# A Nanobody Against NADPH-Dependent 7-Cyano-7-Deazaguanine Reductase

A surface that mixes acidic, basic and nonpolar side chains poses an awkward chemical problem. A partner must cover the greasy parts while compensating every polar group that it strips of water. Here the surface belongs to bacterial NADPH-dependent 7-cyano-7-deazaguanine reductase, and the binder is a 113-residue nanobody.

Target sequence: MLQFWPRSTRTITDRPRRSHSDMSTLETFPNPQPGRDYEIAIRCPEFTSVCPKTGLPDFGEIRITYVPDARCLELKSLKYYLIDFRNKGIFYEAVTNQILEDLVAACHPRRMTVVGDFSVRGGIATTVTATYPSAHPHRA

Starting nanobody: QVQLQESGGGLVQAGGSLRLSCAASGNAEDISNLGWYRQAPGKEREFVAAILRDGDTFYADSVKGRFTISRDNAKNTVYLQMNSLKPEDTAVYYCASVKRDYWGQGTQVTVSS

Backbone model:
């Protein structure tokens, strides 16, 4: 399978990817068990983005845990959505929060947590956790 | 448990070529995304190249166009083809998981003038 897909599998069979507005569209399908709270956990161990400061790749794992409401995330579209970050210069904190926002907008879950677990760099390992719904001290 | 074993280092003249190998064993997920790092004397370890499970590759700017990373999945082996070698490529080369959780012992590459 790997040698069948070129380095950027998006050049032959992939959807076009040009800008942030050209990020692969997240797709969803109807929740098959809407009357039950159940948790879906997705691990994306091949996540990569670009460090804005150095221009070098940042390697990490994105973990998504959510309780679906009406709709579930479609995994093929999720794969391509995450791949689009491979050439995006973005800090760990920003990318984790952006993924949460985009996934919530796509599937409107009852709750969701996105964890970005990023590789050791300079002796420091970073984990970023973003949660929906969030609590704010100044909510109206 | 993960084991990463480098081979193929040695002494080579400037302009020459070497091919490094990294034989990997362990849990398939832990050895799916591998790369090469190098450390010259008195310098910090630096990223060289990486290859992901899906075949996507990454290179440091200093080696682009000269080095090629590839994989033989049947042998669980990752290769670094190093062409047009320069004295500044002299270093110990380490195979590692891209998350840097697992490291090989390193292989010395020495490029003489």
């Amino acid at each position: 399978m790997l040698q069948f897909w070129p380095r950027s599998t998006r050049t032959i069979t992939d959807r076009p990817r040009r800008s942030h507005s050209d990020m692969s569209t997240l797709e969803t399908f109807p929740n098959p068990q809407p009357g039950r709270d159940y948790e879906i956990a997705i691990r994306c161990p091949e996540f990569t983005s670009v460090c804005p400061k150095t221009g070098l790749p940042d390697f990490g794992e994105i973990r998504i845990t959510y309780v679906p409401d009406a709709r579930c995330l479609e995994l093929k579209s999720l794969k391509y959505y995450l791949i689009d970050f491979r050439n995006k210069g973005i800090f760990y904190e920003a990318v984790t929060n952006q993924i949460l926002e985009d996934l919530v907008a796509a599937c409107h879950p009852r709750r969701m947590t996105v964890v970005g677990d990023f590789s050791v760099r300079g002796g420091i390992a970073t984990t970023v956790t973003a949660t929906y719904p969030s609590a704010h001290p100044h909510r109206a | 448990q993960v084991q990463l074993q480098e081979s193929g280092g040695g002494l080579v003249q400037a302009g020459g070529s070497l091919r490094l190998s990294c034989a990997a064993s362990g849990n398939a997920e832990d050895i799916s995304n591998l790369g090469w790092y190098r450390q010259a004397p008195g310098k910090e370890r630096e990223f060289v190249a990486a290859i992901l499970r899906d075949g996507d590759t990454f290179y440091a700017d200093s080696v682009k166009g000269r080095f090629t990373i590839s994989r033989d999945n049947a042998k669980n082996t990752v290769y670094l083809q190093m062409n047009s070698l320069k004295p500044e490529d002299t270093a110990v080369y380490y195979c590692a998981s891209v998350k840097r959780d697992y490291w090989g012992q390193g292989t010395q590459v020495t490029v003489s003038s």

All structures, and all verdicts on whether a swap helps, harms or preserves binding, come from computation rather than measurement. Numbering runs sequentially along each chain and follows no antibody scheme. Each mutant is built on the running best and compared with it. That is initially the starting nanobody, which the model cannot place reliably on the target.

## 1. Mutant D54E/F58N

The paired CDR2 swaps D54E/F58N are predicted to weaken binding. One lengthens an acidic side chain, and the other trades an aromatic ring for a small polar amide. Neither parent nor mutant has a dependable pose, so contacts offer no explanation, and neither swap can be blamed alone. The starting nanobody remains the running best.

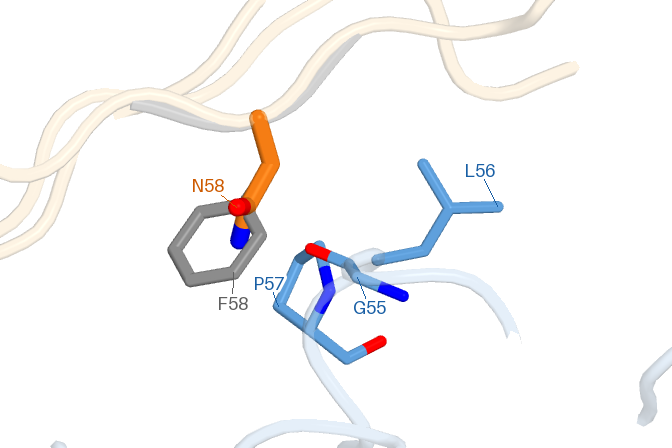
The F58N swap near target Gly55, Leu56 and Pro57, with the old binder laid onto the new pose; in the close-ups the old side chain is gray, the new one orange and target residues blue. In every panel, a dashed line is a polar contact in that particular model; a bond that most other predictions lack is treated as absent in the text.

## 2. Mutant Y59H

For Y59H, the predicted binding outlook is neutral. Binder Tyr59 in CDR2 gives way to a smaller, more polar ring, but the docking remains too uncertain to assign either residue a partner. The swap is not kept.

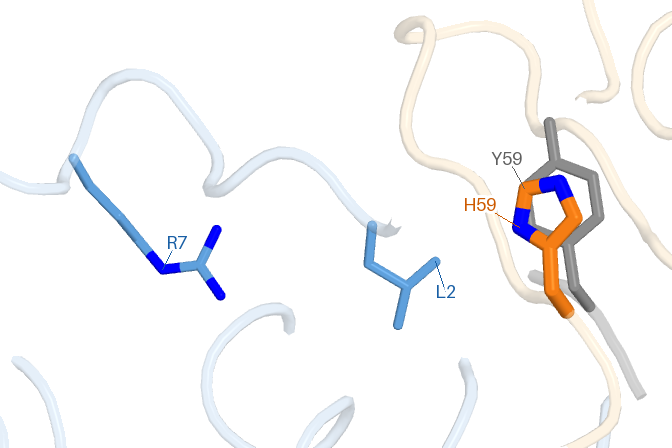
The Y59H swap, with target Leu2 and Arg7.

## 3. Mutant R53L

By the model's reckoning, R53L is a weaker binder than the running best. It replaces a positive charge in CDR2 with a branched hydrocarbon. With no settled pose, the loss cannot be traced to any contact, and binder Arg53 stays.

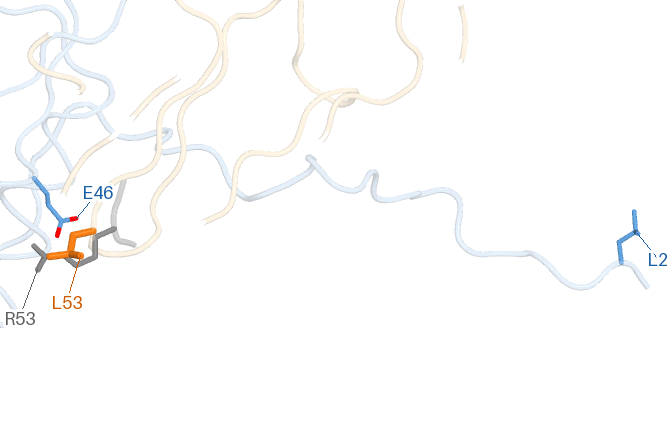
The R53L swap, with target Leu2 and Glu46.

## 4. Mutant K99L

In the computational screen, K99L is predicted to weaken binding. This swap also exchanges a cation for leucine, now in CDR3. The position may prefer a charged side chain, although no trustworthy interface is available to show why. The mutant is dropped.

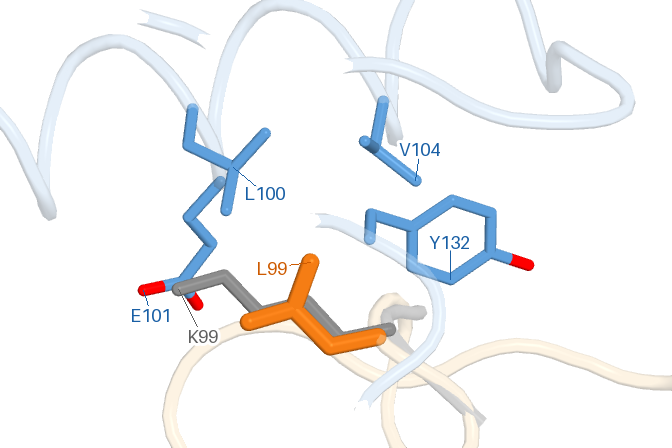
The K99L swap near target Leu100, Glu101, Val104 and Tyr132, with the old binder laid onto the new pose.

## 5. Mutant V98Y

Placing V98Y in the binder's CDR3 lowers predicted binding. Tyrosine is much bulkier than valine and adds a hydroxyl, but the complex is still too ill defined to say whether either property matters. Binder Val98 is retained.

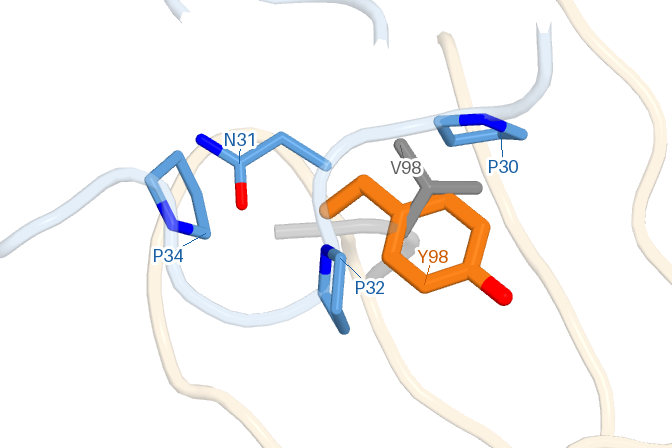
The V98Y swap near target Pro30, Asn31, Pro32 and Pro34, with the old binder laid onto the new pose.

## 6. Mutant N33V/K99R

For N33V/K99R, the computed outlook is positive. A well-defined pose appears for the first time. Binder Val33 in CDR1 rests against target Phe59, while binder Arg99 in CDR3 lies along target Phe59 and Gly60 and hydrogen-bonds to Ser119.

Valine plausibly suits an aromatic neighbor better than asparagine does, and arginine offers a broader face and more hydrogen-bond donors than lysine. Because the swaps arrive together, the credit cannot be divided. Both enter the running best.

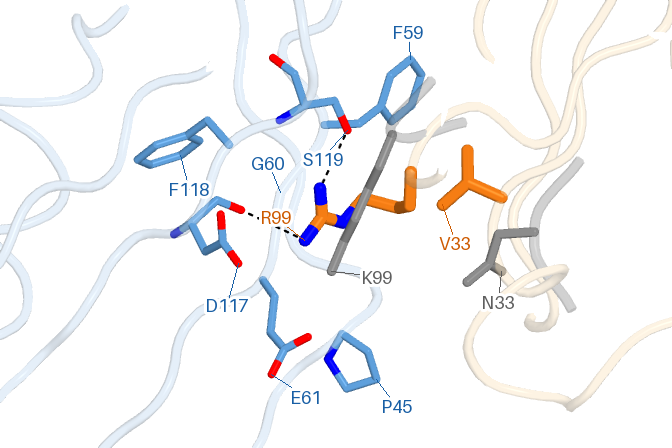
The N33V/K99R swaps, with target residues including Phe59, Gly60, Asp117 and Ser119.

## 7. Mutant D54E

The model rates D54E, now made alone, a far weaker binder than the running best. Binder Asp54 in CDR2 occupies a conflicted position, forming a salt bridge with target Arg86 while lying close to the like charge of target Glu46. With glutamate, the defined pose is lost. The extra methylene may make that negative charge harder to accommodate beside Glu46, though no reliable structure confirms this. The swap is rejected.

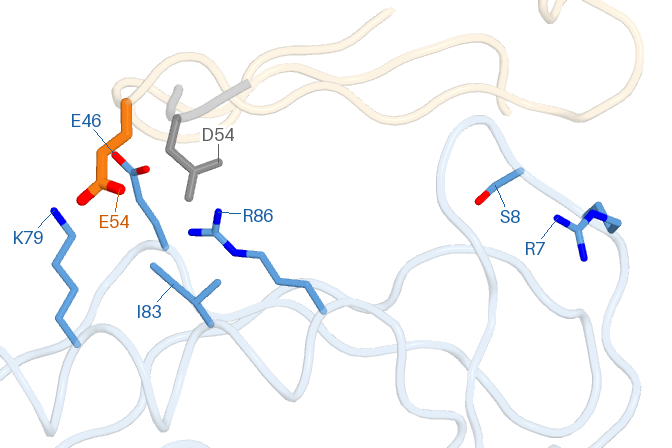
The D54E swap, with target residues including Glu46 and Arg86.

## 8. Mutant S32R

The screen predicts that S32R strengthens binding. Binder Ser32 in CDR1 merely touches target Glu46. Arginine forms a salt bridge with that loop residue and also lies against the adjacent Pro45. The gain probably reflects both parts of the side chain, a charged tip for the carboxylate and an aliphatic stem for the proline ring. Arg32 is carried forward.

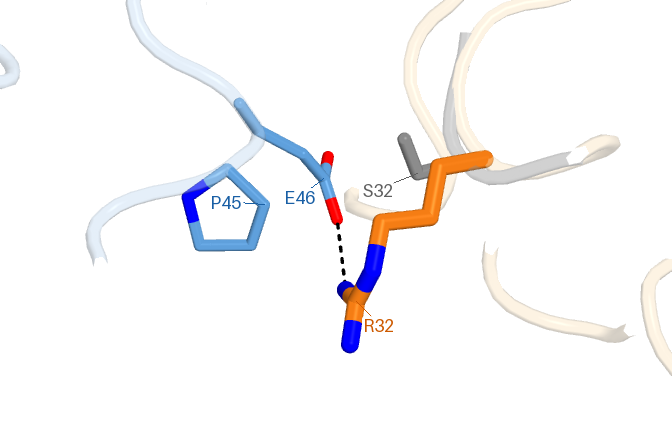
The S32R swap, with target Pro45 and Glu46.

## 9. Mutant V33Y/L52K

Together, V33Y/L52K sharply weaken predicted binding. In the running best, binder Val33 and Leu52, from CDR1 and CDR2, both contact target Phe59, and Leu52 also meets target Glu46 and Arg86. The mutant can no longer be placed with confidence.

Tyrosine may be too large for the space, or lysine may bring an unwelcome charge near Phe59 and Arg86. Either could be responsible, and both swaps are discarded.

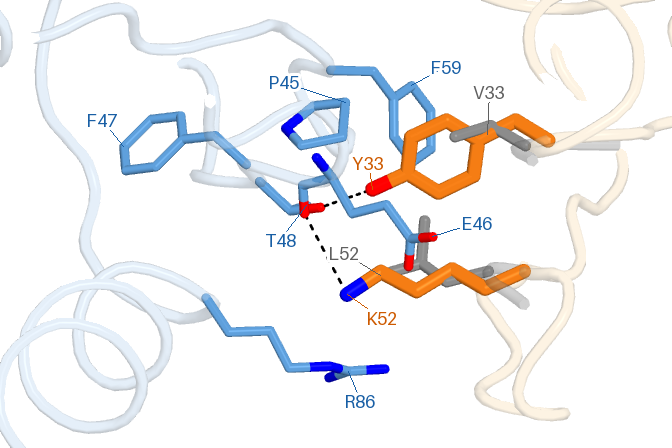
The V33Y/L52K swaps, with target residues including Glu46, Phe59 and Arg86.

## 10. Mutant D54S

For D54S, the modelled outlook is favorable. Binder position 54 gives up its salt bridge with target Arg86, but also sheds the repulsion from Glu46. Serine instead hydrogen-bonds to Glu46 through both side chain and backbone. The pose shifts, and binder Asp101 comes into contact with target Val120.

Taken with the glutamate result, this suggests that a small neutral donor suits the neighborhood of Glu46 better than either acid, even at the cost of an ion pair. Ser54 joins the running best.

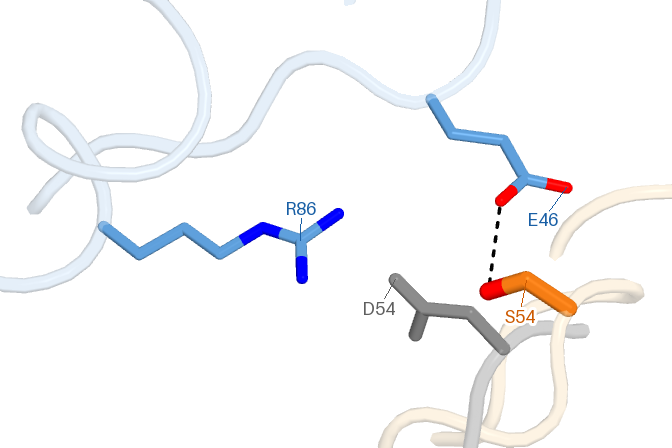
The D54S swap, with target Glu46 and Arg86.

## 11. Mutant R53G

By the model's estimate, R53G binds about as well as the running best. Binder Arg53 hydrogen-bonds to target Glu46 through its backbone, and glycine preserves that bond. The side chain therefore seems to add little in this pose. That does not make every replacement harmless, since leucine fared worse in the starting nanobody. With no clear gain, Arg53 stays.

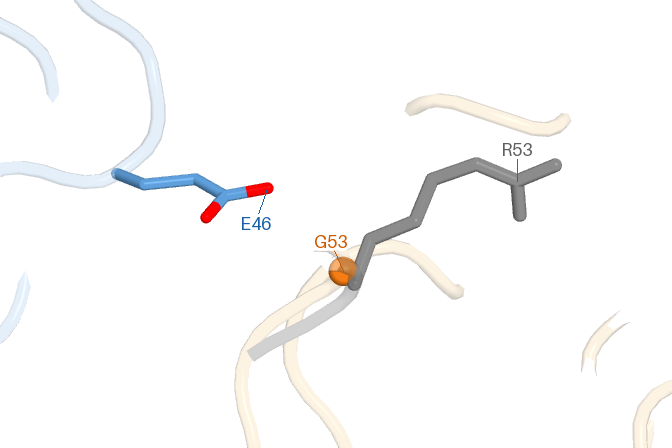
The R53G swap, with target Glu46.

## 12. Mutant E29D

In the screen, E29D is predicted to strengthen binding. Either acid at this CDR1 position forms a salt bridge with target Arg43 and sits near the like charge of target Glu61, so the local contacts do not explain the difference. Elsewhere, the backbone of binder Thr57 gains a hydrogen bond to target Arg86. The shorter side chain may let the nanobody seat a little differently. Asp29 is adopted.

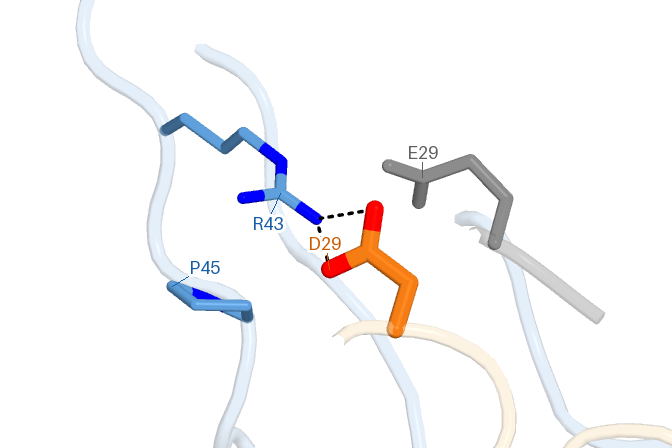
The E29D swap, with target Arg43 and Pro45.

## 13. Mutant R32Y

Introducing R32Y into the binder greatly weakens predicted binding. Tyrosine still lies against target Pro45 and Glu46, and it removes the like-charge encounter between binder Arg32 and target Arg43. However, it cannot form the salt bridge to Glu46.

The pose shifts, and binder Arg99 loses its salt bridge and hydrogen bond to target Asp117, ending up near the positive Arg43. New hydrogen bonds from binder Arg53 to target Glu46 and from binder Arg99 to target Pro45 evidently do not compensate. Since arginine outperforms both serine and tyrosine, its charge appears to matter more than bulk. Arg32 is retained.

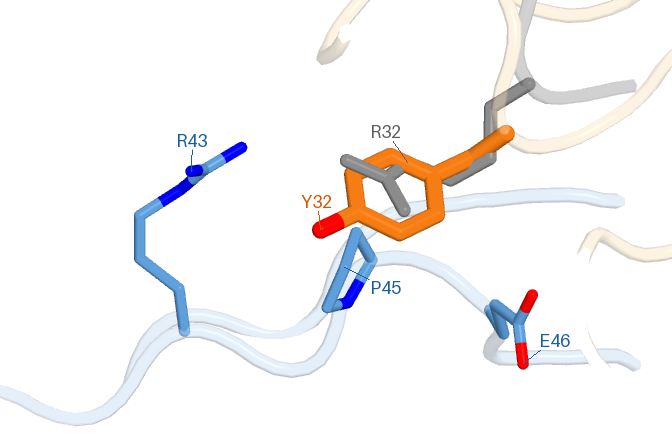
The R32Y swap, with target Arg43, Pro45 and Glu46.

## 14. Mutant R99S/D101E

For R99S/D101E, the predicted outlook is strongly negative. Binder Arg99 is a hub in CDR3: it covers target Phe59 and Gly60, forms a salt bridge with Asp117, and hydrogen-bonds to Ser119 and the backbones of Asp117 and Val120. Serine only grazes Ser119 and Val120. Binder Glu101 contacts target Val120, as aspartate did.

As the pose moves, binder Arg32 loses its salt bridge to target Glu46, though it gains a hydrogen bond to the Pro45 backbone. The dismantled Arg99 network is the likelier cause of the decline, but the paired swaps do not isolate it. Neither is kept.

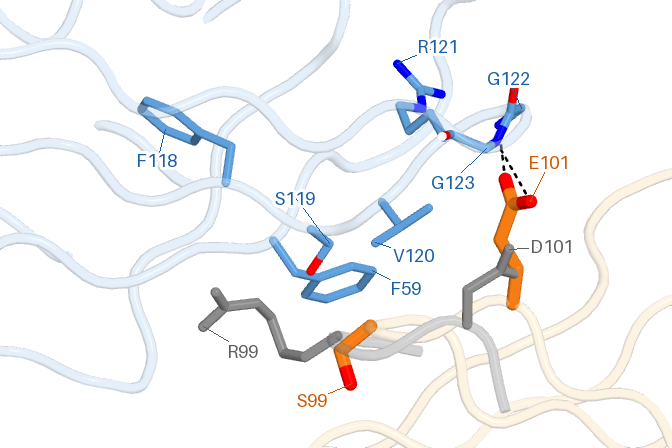
The R99S/D101E swaps, with target residues including Phe59, Ser119 and Val120.

## 15. Mutant A28P

The model judges A28P about as good a binder as the running best. Neither alanine nor proline at this CDR1 position makes lasting contact with the target, and the stiffer backbone appears to be tolerated. Binder Ala28 stays.

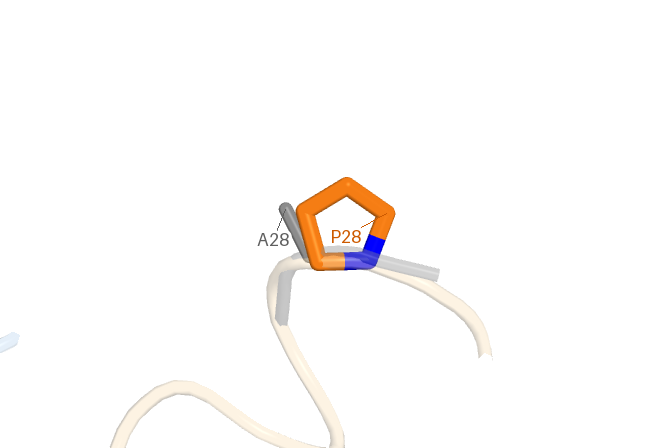
The A28P swap, with no target residue close enough to be drawn.

## What the target asks of a binder

The best design overall is mutant 12, which carries E29D/S32R/N33V/D54S/K99R. It has a confidently modelled interface and is predicted to bind far better than the starting nanobody.

Final nanobody: QVQLQESGGGLVQAGGSLRLSCAASGNADDIRVLGWYRQAPGKEREFVAAILRSGDTFYADSVKGRFTISRDNAKNTVYLQMNSLKPEDTAVYYCASVRRDYWGQGTQVTVSS

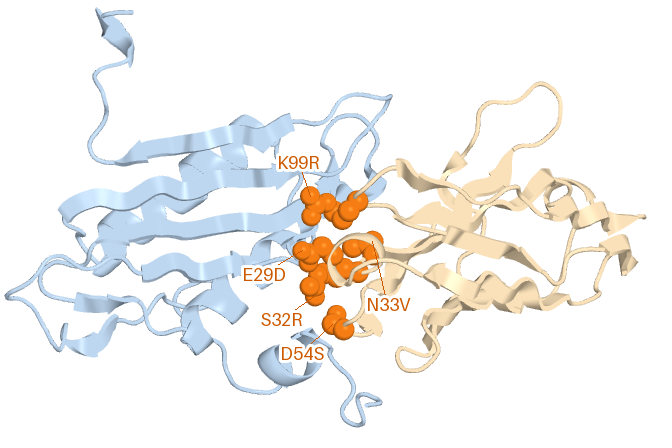
The whole final complex, with the target pale blue, the binder pale orange and the side chains that differ from the start as orange spheres.

The predictions favor a nonpolar center surrounded by matched polar contacts. Target Phe59, on a strand, is covered by binder Val33, Ala50, Leu52, Phe58 and Val98. Binder Phe58 and the framework residue Phe47 extend that patch over target Pro57. Several of these residues were never varied, so their roles rest on the modelled structure alone.

Around this center, the predictions favor arginine at binder position 32 for target Glu46, and at 99 for target Asp117 and Ser119. They prefer a small neutral hydrogen-bond donor at 54, also facing Glu46, and the shorter acid at 29, facing target Arg43. Binder Asp56 and the Thr57 backbone engage the helical Arg86 of the target.

The predictions disfavor an acid at binder position 54, an uncharged ring at 32, and added bulk together with charge at 33 and 52. Mutants that replace the cation at 99 with a neutral residue also fare worse. Position 28 tolerates proline and position 53 glycine, with no predicted benefit from either.